A phenylalanine at the end of a helix, next to a tryptophan, marks a hydrophobic site bordered by glutamates on our target, a bacterial HigA family addiction module antidote protein. The binder is a nanobody. Every complex described here is a computed model, and every outcome is predicted from those models rather than measured.

Target sequence: MEKLFRRAVHPGEVLRGELEELGLSQAAFARHIDVPPNRISQIVAGKRAISGDTALRLGHWFGMEPEFWMNLQTQFDLAEADEESGQAVRQLPTAADRSRTEG

Starting nanobody: EVQLVESGGGLVKPGGSLRLSCAASGFTLSNYIMAWFRQAPGKEREFVSAILRVGSADYADSVKGRFTISRDNAKNSLYLQMNSLRAEDTAVYYCARVRSLLNIRSSESVDYWGQGTLVTVSS

Structure prediction before any mutation:
Amino acid sequence: MEKLFRRAVHPGEVLRGELEELGLSQAAFARHIDVPPNRISQIVAGKRAISGDTALRLGHWFGMEPEFWMNLQTQFDLAEADEESGQAVRQLPTAADRSRTEG
Amino acid sequence: EVQLVESGGGLVKPGGSLRLSCAASGFTLSNYIMAWFRQAPGKEREFVSAILRVGSADYADSVKGRFTISRDNAKNSLYLQMNSLRAEDTAVYYCARVRSLLNIRSSESVDYWGQGTLVTVSS
């Protein structure tokens, strides 16, 4: 229940909201950052992850560190993985458990 | 009229915790990117954390893992839980409303500032 109860937000939701605020179409934005339009549409739809290349281009455009976008993607990936496997993973032994059991 | 009123600052020992609050009025807090900035004596105002309209959070590297930004939409309030405080966290902390994601970590992105609340971390 720790971190799992919070909804994971795909970075594409953040991007979509910001393009809407700027009044900028996805196609126009794709041209501004020199990527295929379907890359942006897939990210906004939550069907494509933000790669390092995309994070660099987004960071440059928005005037911020590329890590902002990579961190959003990381948070989403970990939250999704935790929802799917988190409880089972928490039942696995740790390195400390192995040392105690063998010692 | 837009107002941001911070509270919860004070004196705390290293390793201690504080929770800052920011009461917003004149707008719906969840419709905006909200942030905390801080200013140590003799330094420029620096980014601490932001919470996006969708609820995702961004943190400066220096506070990641120790500070948690959150909001309570029913109380129209923003919070900063500060744990494992260090002397270098001593600063005036400001609640801020941010216009857009453009340069979110820059004070120039802020359209409204609170008055600030002083946090002193000292033995």
């Amino acid at each position: 229940m720790e971190k799992l109860f919070r909804r994971a937000v795909h970075p594409g939701e953040v991007l979509r909201g910001e393009l809407e605020e700027l009044g900028l179409s996805q196609a126009a934005f794709a041209r501004h950052i020199d990527v295929p339009p379907n890359r942006i549409s897939q990210i906004v739809a939550g069907k494509r992850a933000i790669s390092g290349d995309t994070a660099l281009r987004l960071g440059h455009w928005f005037g911020m560190e590329p890590e902002f976008w990579m961190n959003l993607q990381t948070q989403f990936d970990l939250a999704e993985a935790d929802e799917e496997s988190g409880q089972a993973v928490r039942q696995l032994p740790t390195a400390a458990d192995r040392s105690r059991t063998e010692g | 009229e837009v107002q941001l009123v911070e509270s919860g600052g004070g004196l705390v020992k290293p390793g201690g915790s504080l929770r800052l609050s920011c009461a917003a009025s004149g707008f719906t807090l969840s419709n905006y990117i909200m942030a905390w900035f801080r200013q140590a004596p003799g330094k420029e105002r620096e980014f601490v954390s932001a919470i996006l309209r969708v609820g995702s959070a961004d943190y400066a590297d220096s506070v990641k893992g120790r500070f948690t930004i959150s909001r309570d939409n029913a109380k129209n309030s923003l919070y900063l839980q500060m744990n494992s405080l260090r002397a270098e966290d001593t600063a005036v902390y400001y609640c801020a409303r941010v216009r857009s994601l453009l340069n979110i970590r820059s004070s120039e992105s802020v359209d409204y500032w609170g008055q600030g609340t002083l946090v002193t971390v000292s033995s």

At the start, the binder's CDR3 sets L101 against that phenylalanine, F62, and against target E18, M64, F68 and W69. CDR2 adds hydrophobic contacts through L52 and V54, while binder R53 and R105 form salt bridges with target E18 and E65, respectively. Every change is made in the binder, on the running best.

The first variant, L102D, replaces a CDR3 leucine that rests on target F62. Predicted binding is reduced. The variant cannot be placed reliably on the target, plausibly because a carboxylate is costly to bury against an aromatic ring.

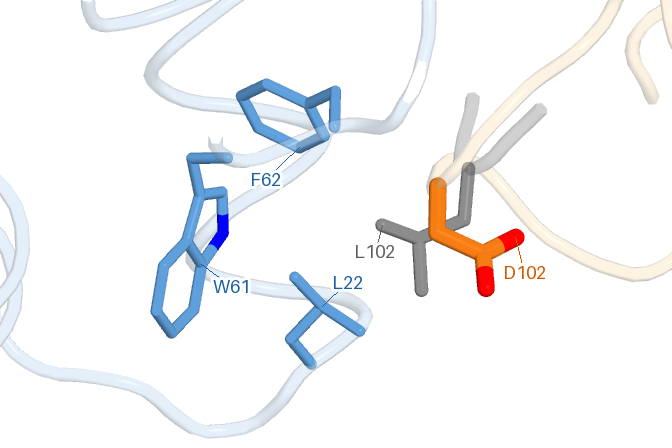
L102D is overlaid on the earlier pose, with the old side chain in gray, the new one in orange, and target L22, W61 and F62 in blue. Here and below, any dashes link polar atoms that lie close in one sampled model; the description keeps to bonds found in a majority of the models.

In L52Y/N103S, the old leucine touches target V14, F68 and L72, while the asparagine lies against target G63 and shares a backbone hydrogen bond with F62. The modelled interaction gets weaker, and no dependable pose emerges. Tyrosine may be too bulky here, but the two changes cannot be separated.

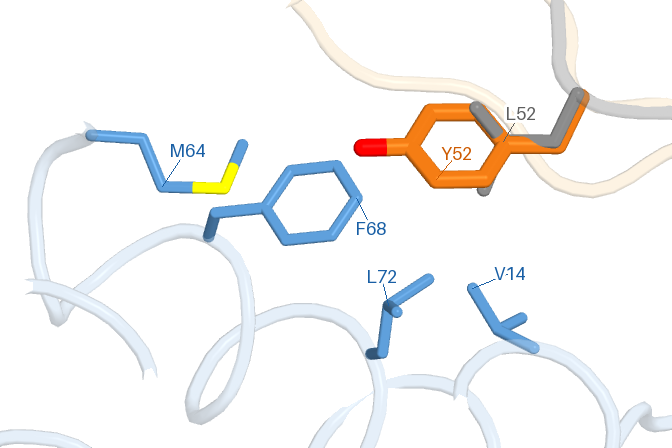
L52Y is overlaid on the earlier pose beside target V14, F68 and L72.

S56Y/L102I changes a CDR2 serine that grazes target V9 and L72, along with the leucine on target F62. Predicted affinity is much higher, and this becomes the running best. Y56 lies against target F68, L72 and Q75, I102 reaches target L22 and W61 as well as F62, and binder V54 gains contact with target E13. Both new side chains appear to cover more hydrophobic surface, so they may share the credit.

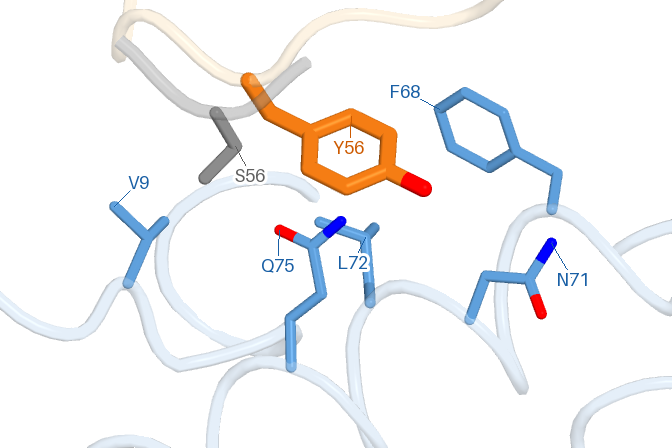
S56Y is shown with target F68, L72 and Q75.

I102S alters the isoleucine now touching target L22, W61 and F62. The variant is predicted to bind far more weakly. Serine only brushes F62, and binder V54 loses target E13. This single change suggests that position 102 needs hydrophobic bulk.

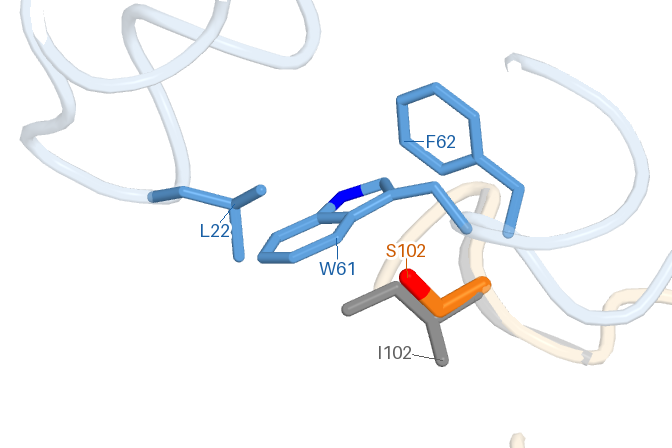
I102S is shown with target L22, W61 and F62.

I33R/V54A replaces a CDR1 isoleucine that hardly reaches target E18 and the valine on target V9 and E13. Predicted binding is greatly reduced. The modelled placement is too uncertain for contacts to explain why.

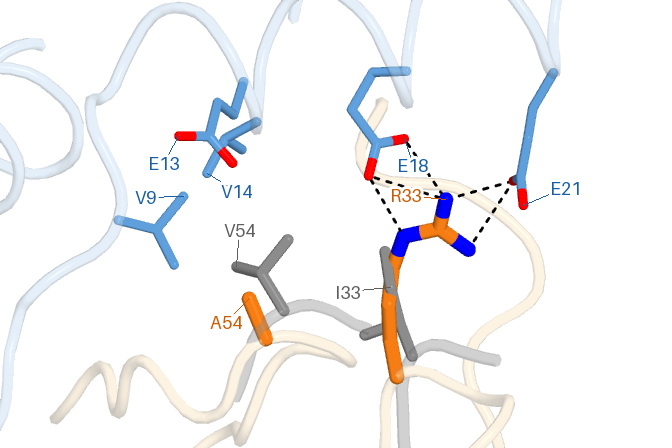
I33R and V54A appear with target V9, E13, E18 and E21.

Next comes I33R alone, at the same position near target E18. Predicted affinity is lower. R33 forms salt bridges with target E18 and E21, while binder V54 loses target E13. The new ion pairs may not repay the cost of shedding water, and the larger loss in the preceding variant suggests that V54A adds damage there.

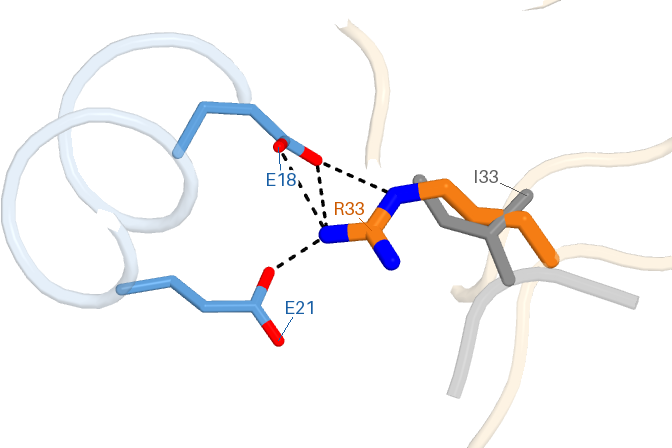
I33R appears with target E18 and E21.

V54D/Y56P changes the valine on target V9 and E13 and the tyrosine on target F68, L72 and Q75. The pair is predicted to be damaging. D54 keeps only target V9, and P56 touches V9 and L72, so reduced packing is a likely cause.

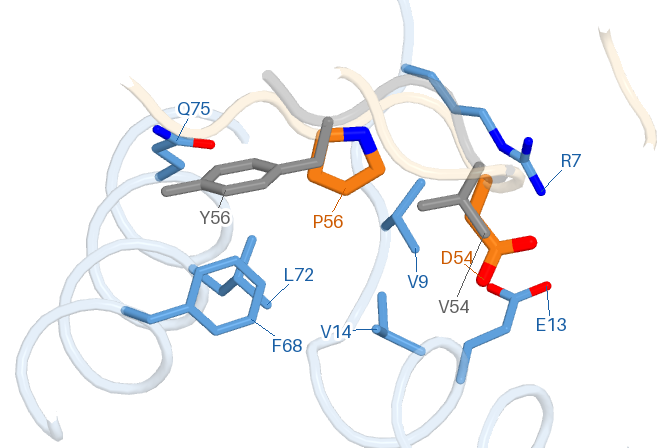
V54D and Y56P are shown with target V9, E13, F68, L72 and Q75.

In S100R/I102Q, the old serine skims target E18 and L22, and the isoleucine sits on target L22, W61 and F62. The modelled interaction gets much weaker. R100 meets target L22, but Q102 retains only F62; binder L101 also loses F62, and V54 loses target E13. This fits a need for a hydrophobic residue at 102, though the arginine may contribute.

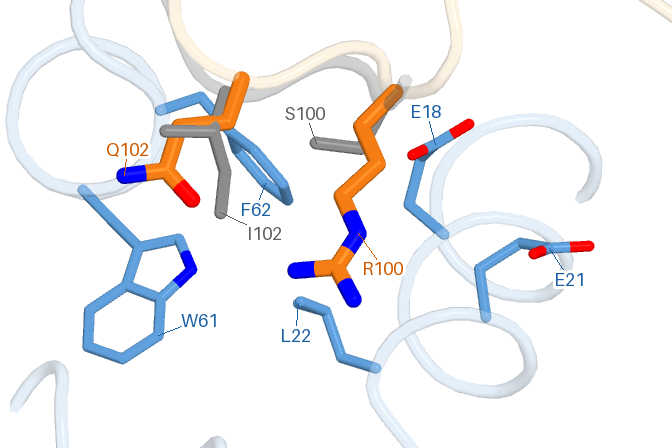
S100R and I102Q are shown with target E18, L22, W61 and F62.

L52A shortens the leucine that, in the running best, contacts target V14 and F68. Predicted affinity is far lower, with no trustworthy pose. Alanine probably leaves a gap where leucine fits between hydrophobic side chains.

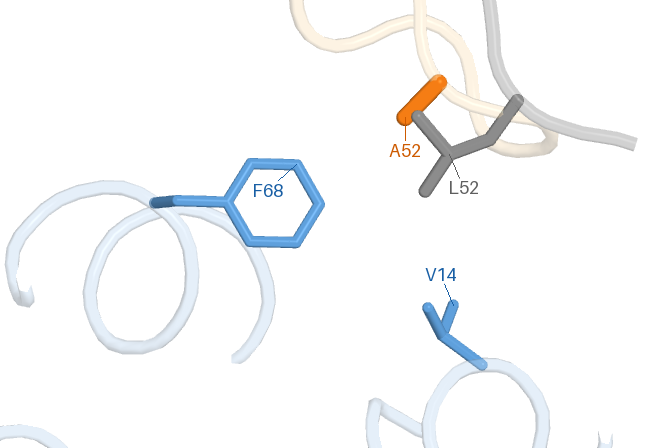
L52A is seen beside target V14 and F68.

S100T adds a methyl group to the serine that skims target E18 and L22. Predicted binding is improved, and the change is carried forward. T100 settles against target E21 and L22. Binder R99 now also lies against E21, forming a salt bridge with its side chain and a hydrogen bond to its backbone. The branched threonine may fill a small space and help position its neighbour.

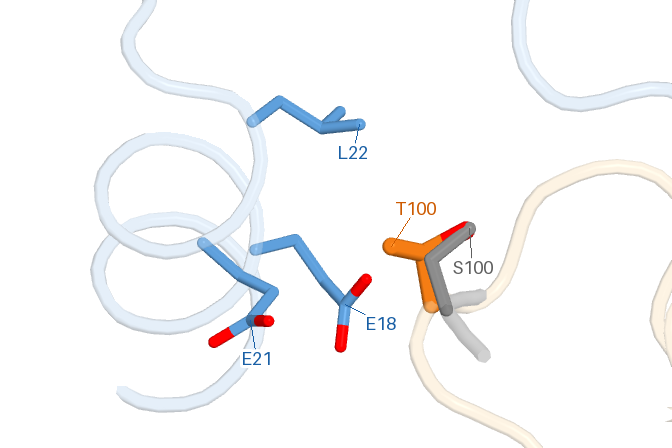
S100T is seen beside target E18, E21 and L22.

Y56R exchanges the ring on target F68, L72 and Q75 for a flexible, charged chain. This variant is predicted to bind more weakly. R56 touches target V9, L72 and Q75 and hydrogen bonds to Q75, but misses F68. The extra polar bond apparently cannot replace the aromatic packing.

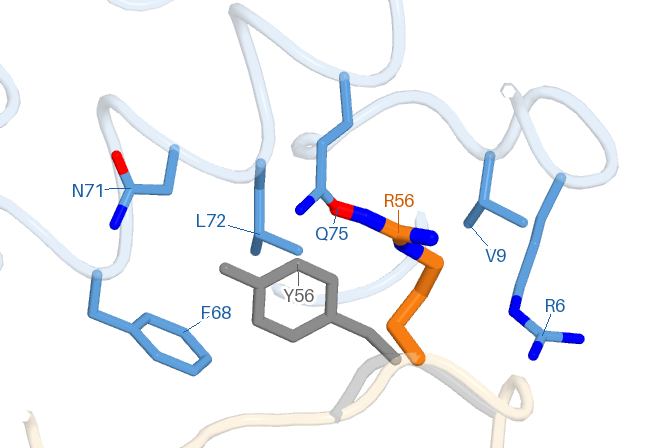
Y56R appears with target V9, F68, L72 and Q75.

V54E/Y56S changes the same tyrosine together with the valine on target V9 and E13. Predicted binding is reduced. E54 keeps both partners and adds target V14, whereas S56 makes only glancing contact with target V9, V14 and L72. The missing ring is a likely cause, though placing a glutamate near target E13 could also hurt.

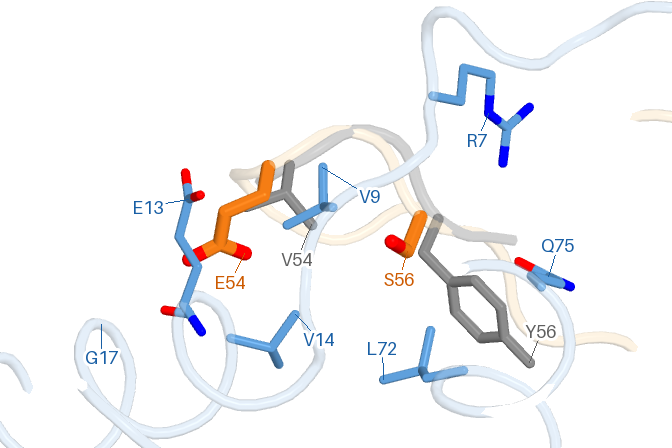
V54E and Y56S appear with target V9, E13, V14 and L72.

Y56N/R99K replaces the tyrosine on target F68, L72 and Q75 and the arginine paired with target E21. The modelled interaction gets weaker. N56 touches L72 and hydrogen bonds to Q75 without reaching F68, and K99 scarcely meets E21. Either loss could matter; note that keeping a charge need not keep a salt bridge.

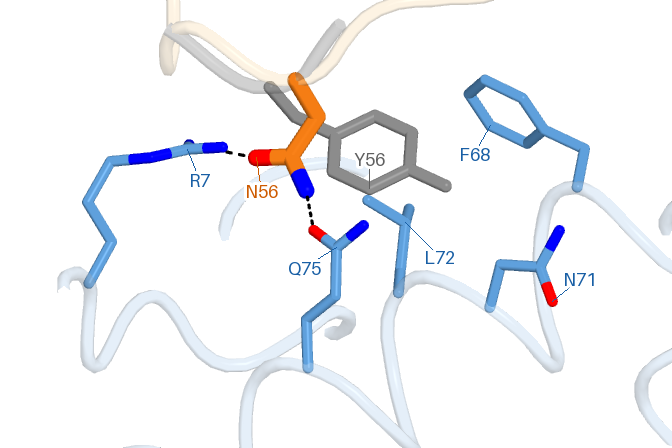
Y56N is shown with target F68, L72 and Q75.

Y56L/T100K alters that tyrosine again, plus the threonine against target E21 and L22. The combination is predicted to be very damaging. No reliable pose is available, so losing the ring and crowding position 100 are only possible explanations.

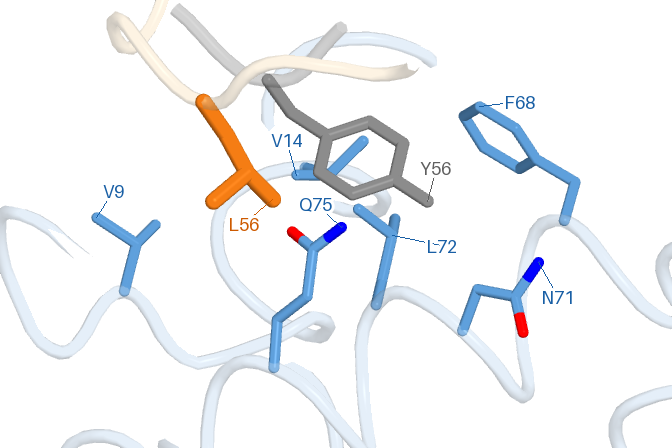
Y56L is shown with target V9, F68, L72 and Q75.

Y56R/L101K combines the earlier arginine change with a replacement of the leucine that contacts target E18, F62, M64, F68 and W69. Predicted affinity is much lower, and the binder's placement is uncertain. Since Y56R alone costs less, L101K probably adds to the loss by bringing charge into a largely hydrophobic pocket.

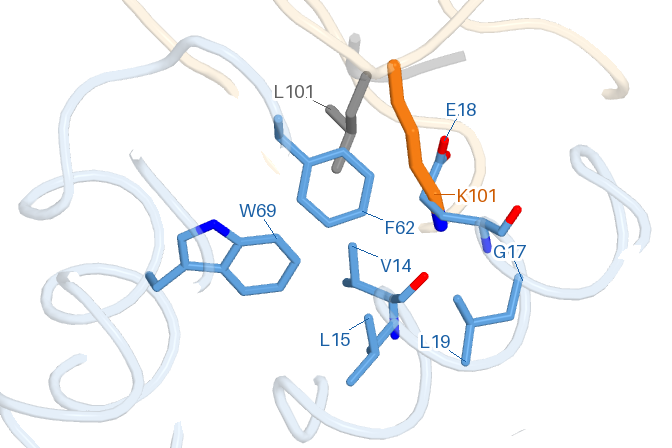
L101K is overlaid on the earlier pose among target V14, E18, F62 and W69.

R53K/L101N changes the same leucine and the arginine that pairs with target E18. Predicted binding is sharply reduced, and modelling yields no convincing arrangement. A polar asparagine seems ill suited to the pocket, although its effect cannot be separated from the lysine's.

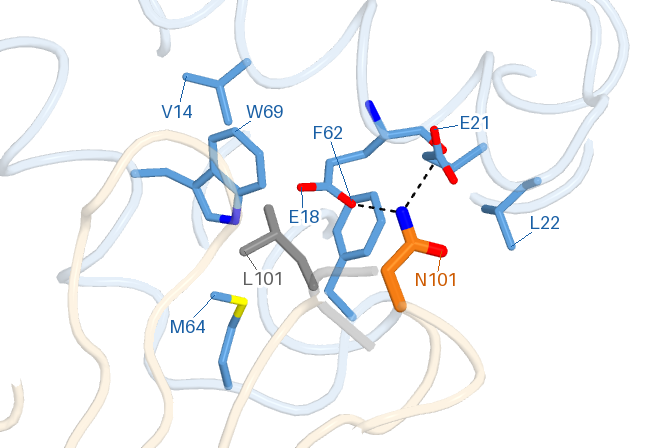
L101N appears with target E18, F62, M64 and W69.

In D58Y/N103K, the old aspartate rests on target F68, and the asparagine bonds backbone to backbone with target F62. This variant is predicted to bind more tightly and becomes the running best. Y58 lies against target E65 and F68 and hydrogen bonds to E65, while K103 preserves the backbone bond. The new contacts point to the tyrosine, but both changes also make the binder more positive near an acidic site, and neither is tested alone.

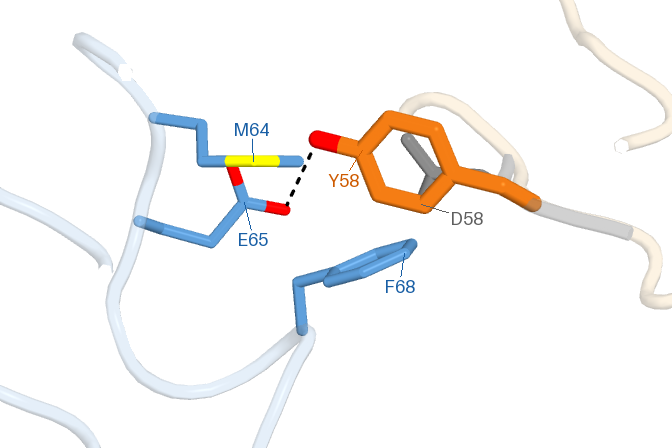
D58Y appears with target M64, E65 and F68.

R53N/R99Y replaces the arginines paired with target E18 and E21. The modelled interaction gets far weaker. There is no dependable pose to inspect, but neither replacement can form a salt bridge, which likely matters.

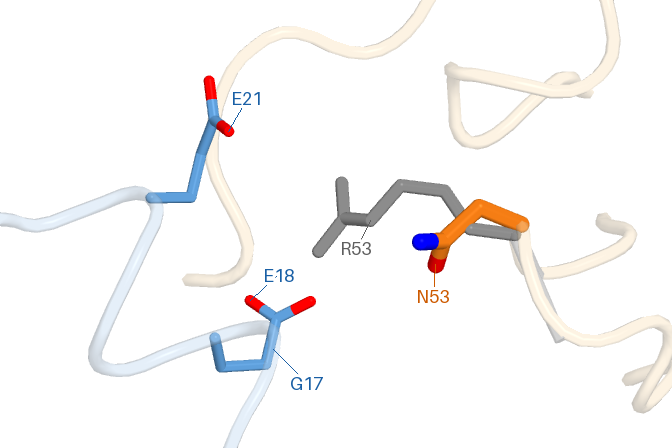
R53N is overlaid on the earlier pose beside target G17, E18 and E21.

R53S/T100H changes the arginine on target E18 and the threonine on target E21 and L22. Predicted affinity is much lower. S53 makes no consistent contact, H100 keeps only L22, and binder R99 loses its hydrogen bond to the E21 backbone. A looser hold on both glutamates may explain the result.

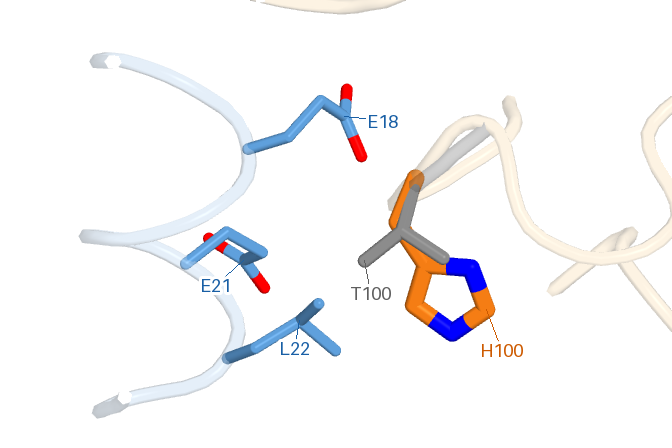
T100H is shown with target E18, E21 and L22.

The best design overall carries S56Y/D58Y/S100T/L102I/N103K. It is predicted to bind far more tightly than the start, and its interface is modelled with confidence.

Final nanobody: EVQLVESGGGLVKPGGSLRLSCAASGFTLSNYIMAWFRQAPGKEREFVSAILRVGYAYYADSVKGRFTISRDNAKNSLYLQMNSLRAEDTAVYYCARVRTLIKIRSSESVDYWGQGTLVTVSS

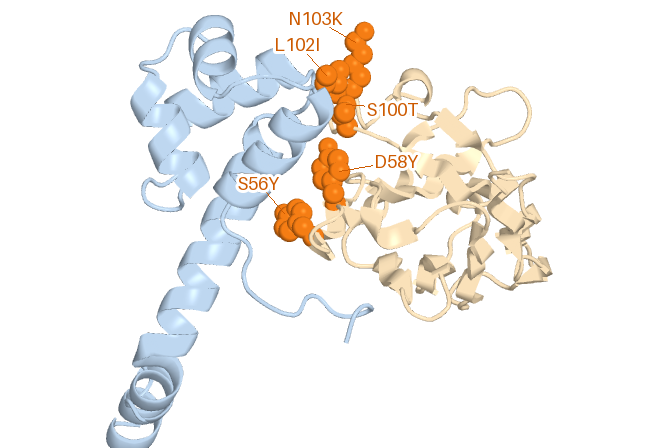
The final complex has the target in pale blue, the binder in pale orange, and side chains that differ from the start as orange spheres.

Against this target, the predictions favor a hydrophobic centre with arginines at its acidic edge. Binder L52, L101 and I102 supply aliphatic bulk for the surface around target F62 and F68, and V54 covers target V9 and E13. Tyrosine is preferred at binder position 56, spanning target F68, L72 and Q75, and a compact threonine suits position 100. Binder R53, R99 and R105 pair with target E18, E21 and E65, though none of these arginines is varied alone. Binder Y58 and K103 are favored as a pair, with 103 holding target F62 through its backbone.

The predictions argue against polar or charged side chains at 101 and 102, shrinking L52, giving up the ring at 56, and combinations that remove R53 or R99. They also caution against adding polar contacts for their own sake: arginine at binder position 33 or 56 makes new bonds, yet lowers predicted affinity.